Antibody mutations against a barrier-to-autointegration factor-like protein

The target is a barrier-to-autointegration factor-like protein from Percomorphaceae: MAGFLLFHRPSSQRGPSCSSRCFPGLSMSSTTQKHRDFVGEPMGDKSVTALSGIGATLGEKLRQQGFDKAYVVLGQFLLLKKDPEMFSEWLKDASGANGRQAAVCTQCLREWSDAFL

The starting antibody Fv, numbered sequentially along each chain, is: VH: QVQLQQSGPRLVRPSQTLSLTCAISGDSMSKSFKLWSWIRQSPSRGLEWLGRTTVFYFIRNDYAVSVKSRITVNPDTSRNQFTLQLNSVTPEDTALYYCARRGLFRPFSVSDAFAYWGQGTLVTVSS VL: QSALTQPASVSGSPGQSITISCTGTSSDVENLIDVNWYQQHPDKAPKVLLYEDDERVSGVSSRFSGSKSGNTASLTISGLQAEDQADYHCSSYGSGRTIVFGGGTKLTVL

All structures here are computed rather than measured, so every effect on binding is a prediction.

Problem: What happens when VH K34R, R102I and V110K are made together?

Solution: Predicted affinity is much lower, and the starting design remains the parent sequence. In the parent, VH K34 and R102 form salt bridges with target E85 and E89, respectively, while VH V110 rests against target S88. The mutant cannot be placed reliably on the target. Isoleucine cannot keep a salt bridge, and lysine at VH 110 may be repelled by target K92, but the effects cannot be separated.

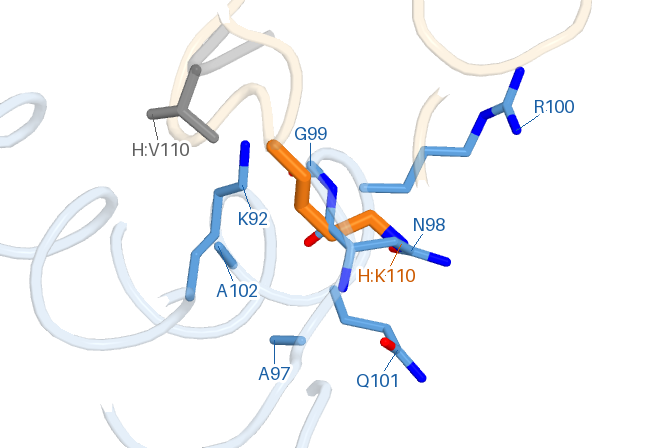
VH V110K is overlaid on the parent's pose near target K92 and A97 to A102, with the old side chain gray, the new one orange and target residues blue. Only one of the repeated predictions is pictured each time, with dashes for its possible hydrogen bonds; a bond that most other predictions lack is treated as absent in the text.

Problem: How does VH R52A fare on its own?

Solution: This mutant has far lower predicted affinity and is set aside. VH R52, in CDR-H2, pairs with the negative charge of target E89, which sits on a helix. Alanine has neither the charge nor the reach to do so. Losing that salt bridge is the likely cause, although there is no dependable model of the mutant complex.

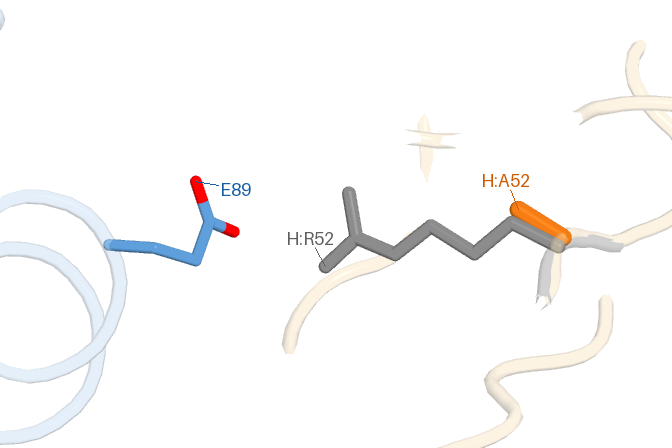
VH R52A is overlaid on the parent's pose beside target E89.

Problem: What comes of pairing VH R106Y with VH V110D?

Solution: Predicted affinity is far lower, so neither is kept. In the parent's CDR-H3, VH R106 lies near the like charge of target R100, and VH V110 contacts target S88. Tyrosine should remove that repulsion, but aspartate brings a negative charge toward target E85 and E89. This may be the greater cost, though the mutant's contacts are uncertain.

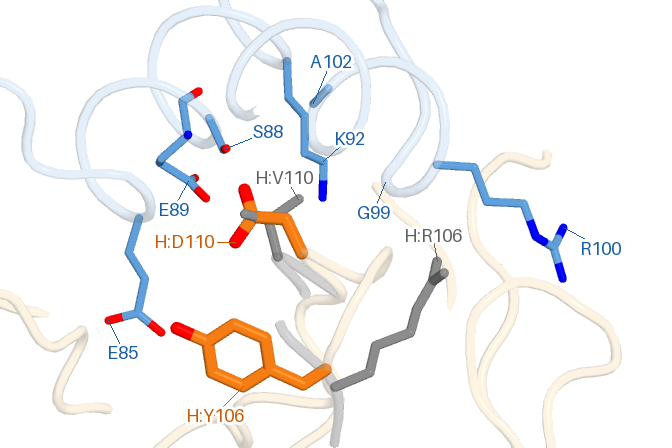
VH V110D and R106Y are superimposed on the parent's pose near target E85, S88, E89, K92 and R100.

Problem: What is the effect of VH K34R and F108R with VL R97N?

Solution: The three give much lower predicted affinity and are dropped. In the parent, the VH F108 ring lies against target A103, T106, Q107 and R110, VL R97 pairs with target D93, and VH K34 pairs with target E85. No trustworthy binding position emerges for the mutant. Plausibly, arginine replaces the ring poorly and neutral asparagine gives up a useful salt bridge.

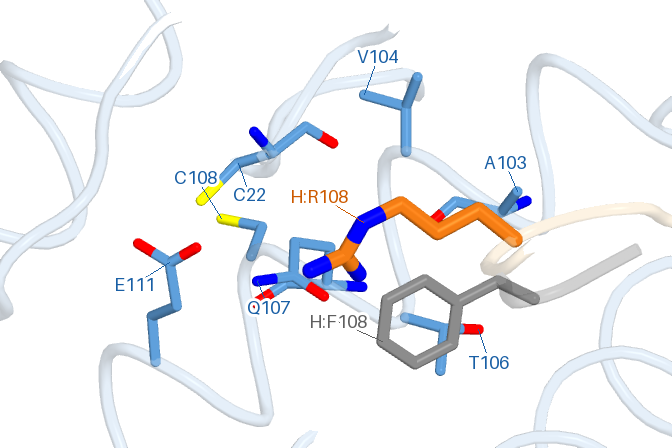
VH F108R is overlaid on the parent's pose near target A103, T106 and Q107.

Problem: What does VH V110H do alone?

Solution: It makes predicted affinity far lower, and valine stays. VH V110 fits against target S88 and makes a backbone hydrogen bond with target K92, placing the loop close to the helix. The larger, more polar histidine may not fit there. Its contacts cannot be modelled with confidence, but this single mutation shows that the position itself is sensitive.

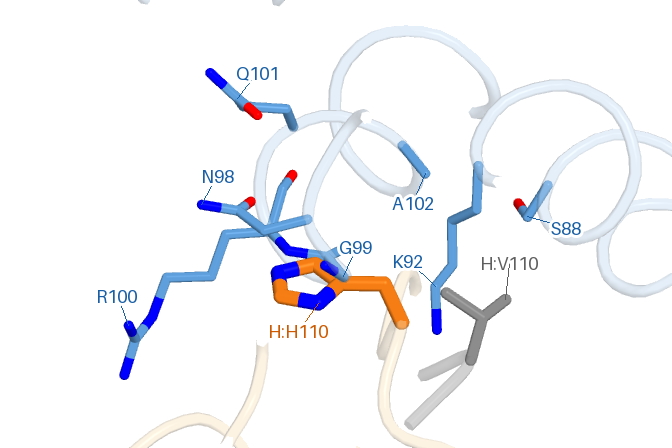
VH V110H is superimposed on the parent's pose near target S88, K92 and N98 to A102.

Problem: How does the design respond to VH Y57D with VL D53M?

Solution: Predicted affinity comes out much lower, leaving the parent sequence unchanged. Neither VH Y57 in CDR-H2 nor VL D53 in CDR-L2 touches the target consistently in the parent, and the mutant has no reliable placement. The contacts do not explain this result.

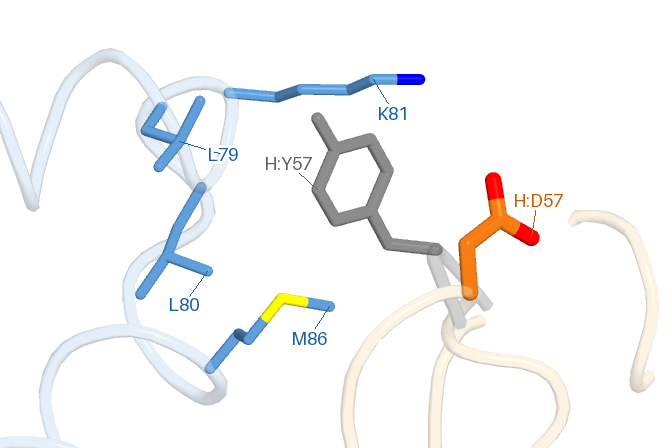
VH Y57D is overlaid on the parent's pose near target L79, L80, K81 and M86.

Problem: What follows from VH F33Y in CDR-H1?

Solution: Predicted affinity is higher, and this mutant becomes the parent sequence. Tyrosine keeps the ring's packing against target E85, M86 and E89 and adds a hydrogen bond to target E89. The salt bridge from VH K34 to target E85 disappears. A hydroxyl suits a ring beside an acidic side chain, and the new bond appears to outweigh that loss.

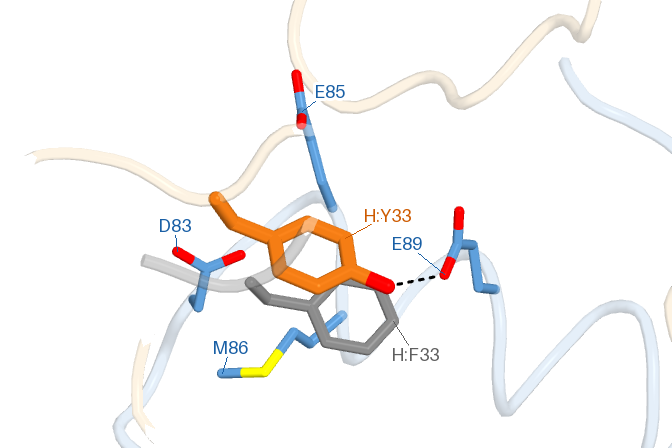
VH F33Y is shown with target D83, E85, M86 and E89.

Problem: How does VH L104R compare with the parent sequence?

Solution: Predicted affinity is about the same, so leucine is retained. VH L104 leans against target E85, and arginine preserves that contact while adding a salt bridge. The attraction may be offset by the cost of stripping water from the charges and holding a flexible side chain still.

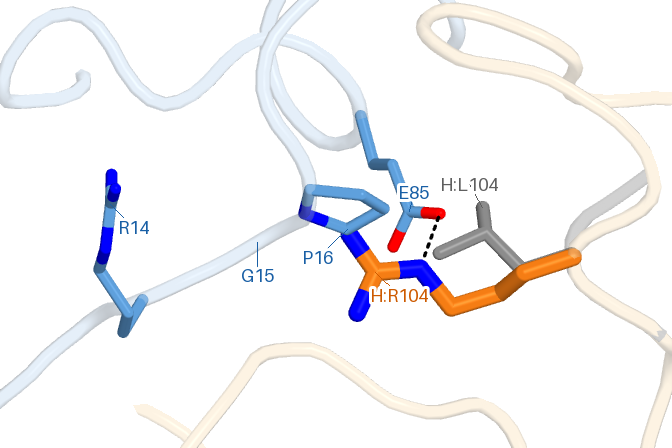
VH L104R is shown near target E85 and R14 to P16, with the parent overlaid on the mutant's pose.

Problem: What happens with VH P107I and V110I plus VL D34E?

Solution: Much lower predicted affinity rules this mutant out. In the parent, VH P107 grazes target A103 and VH V110 fits against target E85 and S88. VL D34 pairs with target K92 and hydrogen-bonds to the backbone of target G99. The new contacts are uncertain. Losing proline may reshape CDR-H3, and the other mutations each add a carbon where space may be tight.

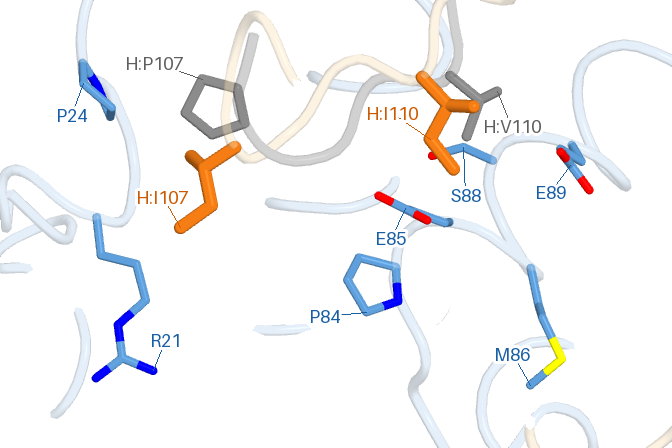
VH V110I and P107I are overlaid on the parent's pose near target R21, P24, E85, S88 and E89.

Problem: What does VH L104Y change?

Solution: It leaves predicted affinity essentially level and is not carried forward. Tyrosine rests on target E85 as leucine does, with no added hydrogen bond. Together with the arginine result, this suggests that VH 104 tolerates quite different side chains.

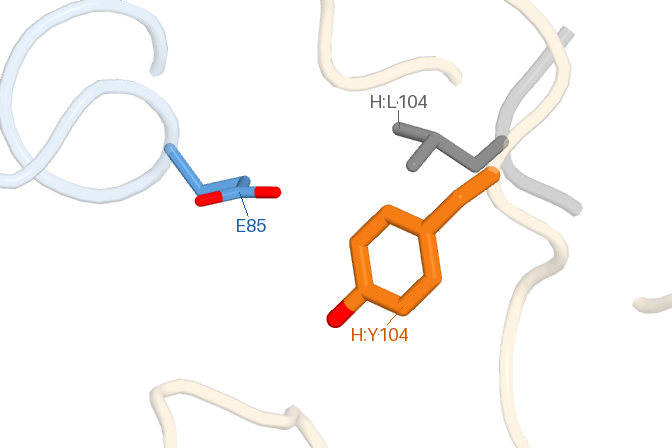
VH L104Y is shown beside target E85.

Problem: How do VH Y33G and F108L fare with VL R97Y?

Solution: Predicted affinity is far lower, and the parent sequence stands. Glycine removes the VH Y33 ring and its hydrogen bond to target E89. Leucine offers less surface than VH F108 to the target helix from A103 to R110, and tyrosine cannot keep the salt bridge that VL R97 now makes with target E89. Any of these could contribute, and the mutant complex is too uncertain to say more.

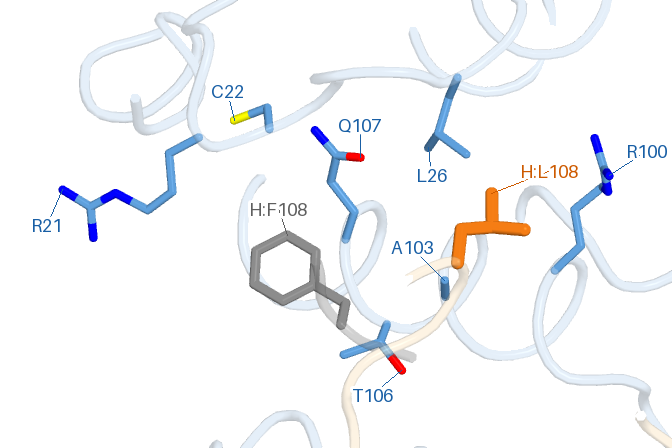
VH F108L is superimposed on the parent's pose near target R100, A103, T106 and Q107.

Problem: What is the result of VH F58K in CDR-H2?

Solution: With lysine, predicted affinity is much lower, so phenylalanine stays. In the parent, VH F58 lies against the nonpolar side chain of target M86. A charged, flexible lysine is probably a poor partner for methionine, though no reliable model shows where it goes.

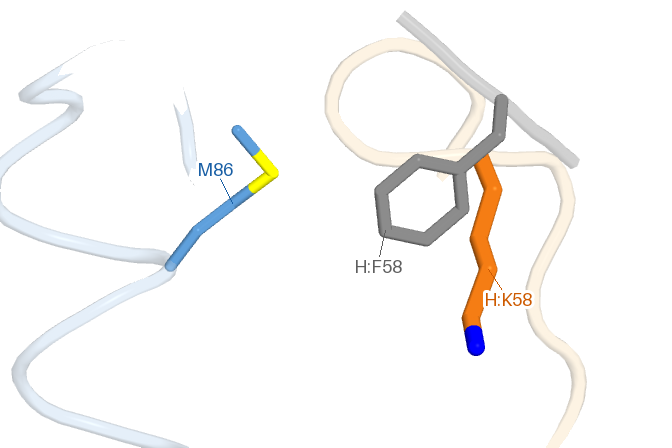
VH F58K is overlaid on the parent's pose beside target M86.

Problem: What does VH L35R do in CDR-H1?

Solution: Predicted affinity is lower, and the mutant is set aside. Leucine only brushes target E89, whereas arginine forms a salt bridge with it, as does VH R60 in this mutant. However, VH R102 loses its bridges to target E85 and E89. The arginines may be competing for the same acidic patch.

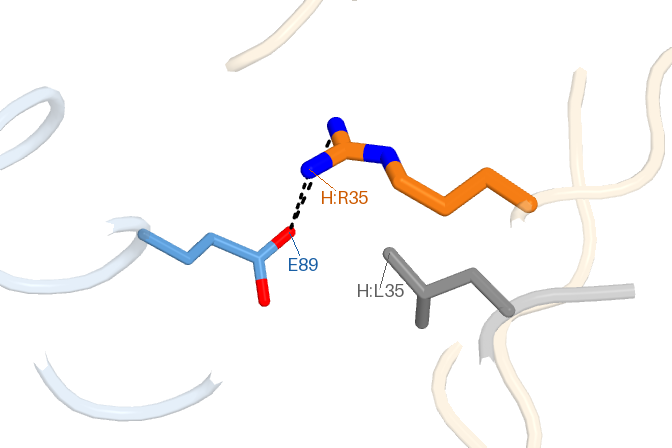
VH L35R is shown beside target E89.

Problem: What happens when VH F56Y accompanies VH L104H?

Solution: The pair gives higher predicted affinity, and both enter the parent sequence. VH Y56 keeps the ring contact with target M86, while VH H104 replaces packing against target E85 with a hydrogen bond. Elsewhere, VH Y57 gains a hydrogen bond to the backbone of target L79, and VH R106 and S109 settle against target A103, although some packing at target P84 and S88 is lost. The added polar contacts may help, but neither mutation can be credited alone.

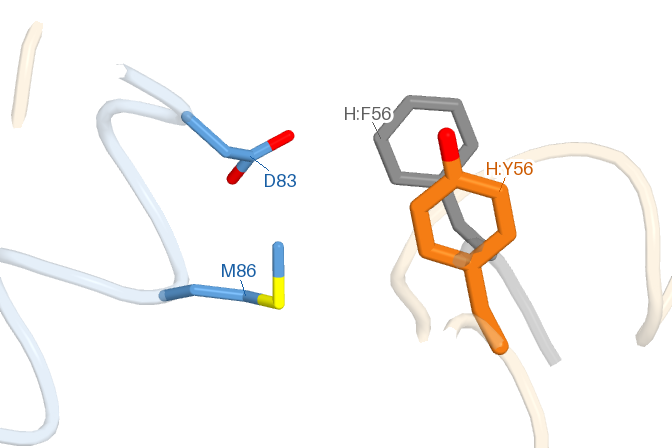
VH F56Y is shown with target D83 and M86.

Problem: How does VL R97T in CDR-L3 affect the design?

Solution: Threonine gives lower predicted affinity, so arginine remains. VL R97 lies against target E89 and D93 and forms a salt bridge with the former. The short, neutral threonine hardly reaches target D93, the antibody shifts, and VH R102 loses its bridge to target E85. Both length and charge seem useful here.

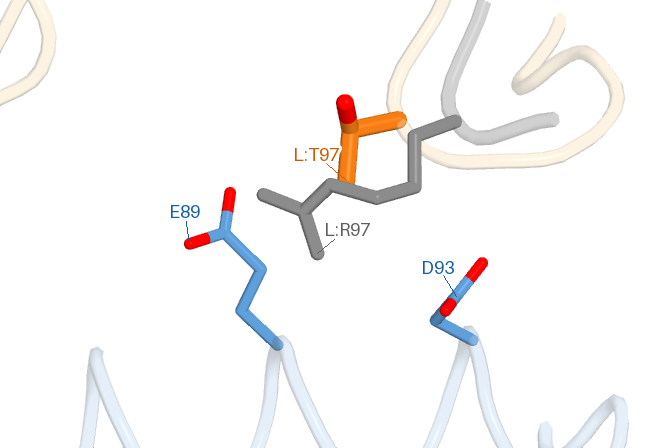
VL R97T is shown with target E89 and D93.

Problem: What comes of combining VH L35R and R102M with VL Y93R?

Solution: Predicted affinity is higher, and all three join the parent sequence. VH R35 forms a salt bridge with target E89, while VH M102 gives up the former arginine's bridges to target E85 and E89. VL R93 replaces a hydrogen bond to target D93 with a salt bridge and lies against target K92 despite their like charges. The VH Y57 hydrogen bond and a bridge from VL D54 to target R100 are lost. Since VH L35R alone is unfavorable in an earlier parent, removing VH R102 may relieve crowding of positive charges, but VL Y93R could also account for the gain.

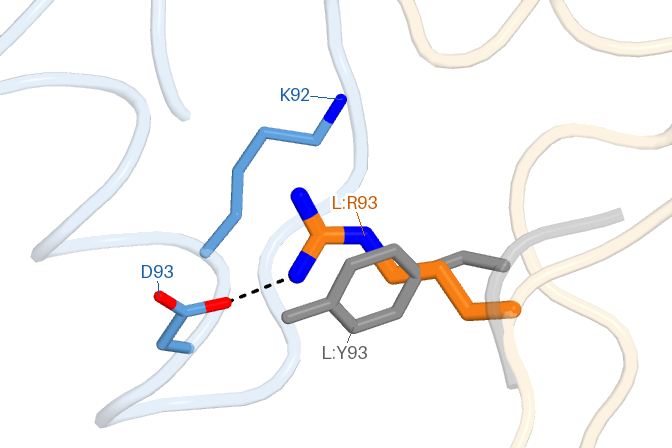
VL Y93R is shown with target K92 and D93.

Problem: What is the effect of VH H104P and F108G with VL I33D?

Solution: Predicted affinity is far lower, and none is kept. VH P104 loses contact with target E85. VH G108 makes a backbone hydrogen bond to that glutamate but lacks the ring that covers target A103, T106, Q107 and R110. VL D33 only grazes target N98, whereas isoleucine packs against target G96 and N98. The antibody shifts, probably because so much packing is removed at once.

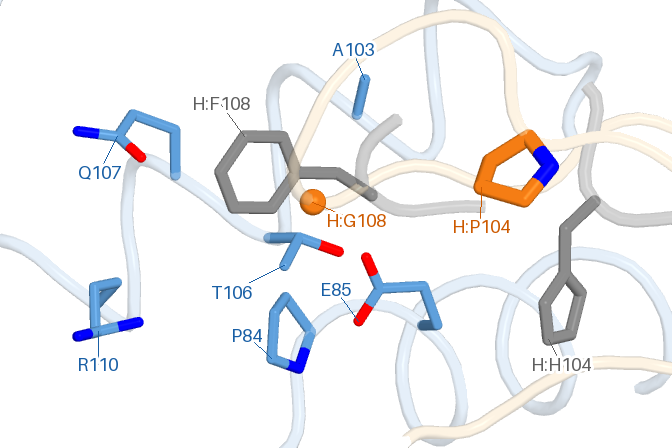
VH F108G and H104P are shown with target P84, E85, A103, T106, Q107 and R110.

The best design carries VH F33Y, L35R, F56Y, R102M and L104H with VL Y93R, and its predicted affinity is far higher than that of the start: VH: QVQLQQSGPRLVRPSQTLSLTCAISGDSMSKSYKRWSWIRQSPSRGLEWLGRTTVYYFIRNDYAVSVKSRITVNPDTSRNQFTLQLNSVTPEDTALYYCARMGHFRPFSVSDAFAYWGQGTLVTVSS VL: QSALTQPASVSGSPGQSITISCTGTSSDVENLIDVNWYQQHPDKAPKVLLYEDDERVSGVSSRFSGSKSGNTASLTISGLQAEDQADYHCSSRGSGRTIVFGGGTKLTVL

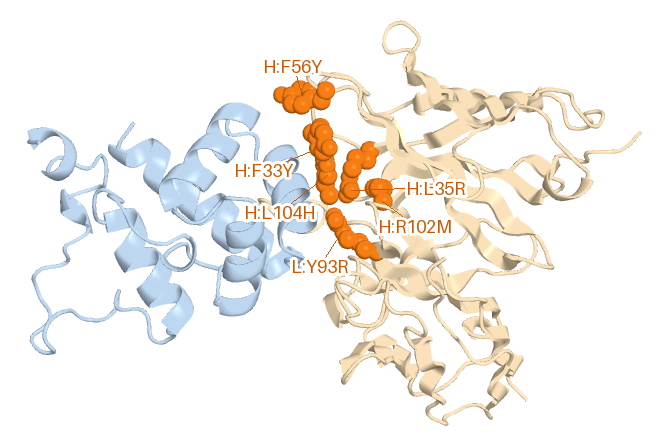
The whole final complex is shown with the target pale blue, the antibody pale orange and side chains that differ from the start as orange spheres.

Against this target, the predictions favor well-placed positive charges and hydrogen-bond donors along the acidic helix bearing target E85, E89 and D93. That means tyrosine at VH 33, retained arginines at VH 52 and VL 97, and arginines at VH 35 and VL 93 in combination with methionine at VH 102. They also favor an aromatic ring at VH 58 against target M86 and a compact valine at VH 110. The best design keeps VH F108 against the target helix from A103 to R110, VL I33 against the target loop at G96 and N98, and acidic VL D34 and E55 opposite target K92 and R100, though none of these is tested alone.

The predictions disfavor shortening VH R52 or VL R97, placing lysine at VH 58, and adding arginine at VH 35 by itself while VH R102 remains. Every mutant that replaces VH F108 or V110 has much lower predicted affinity. VH 104 is more tolerant, and it shows that an extra salt bridge need not raise predicted affinity.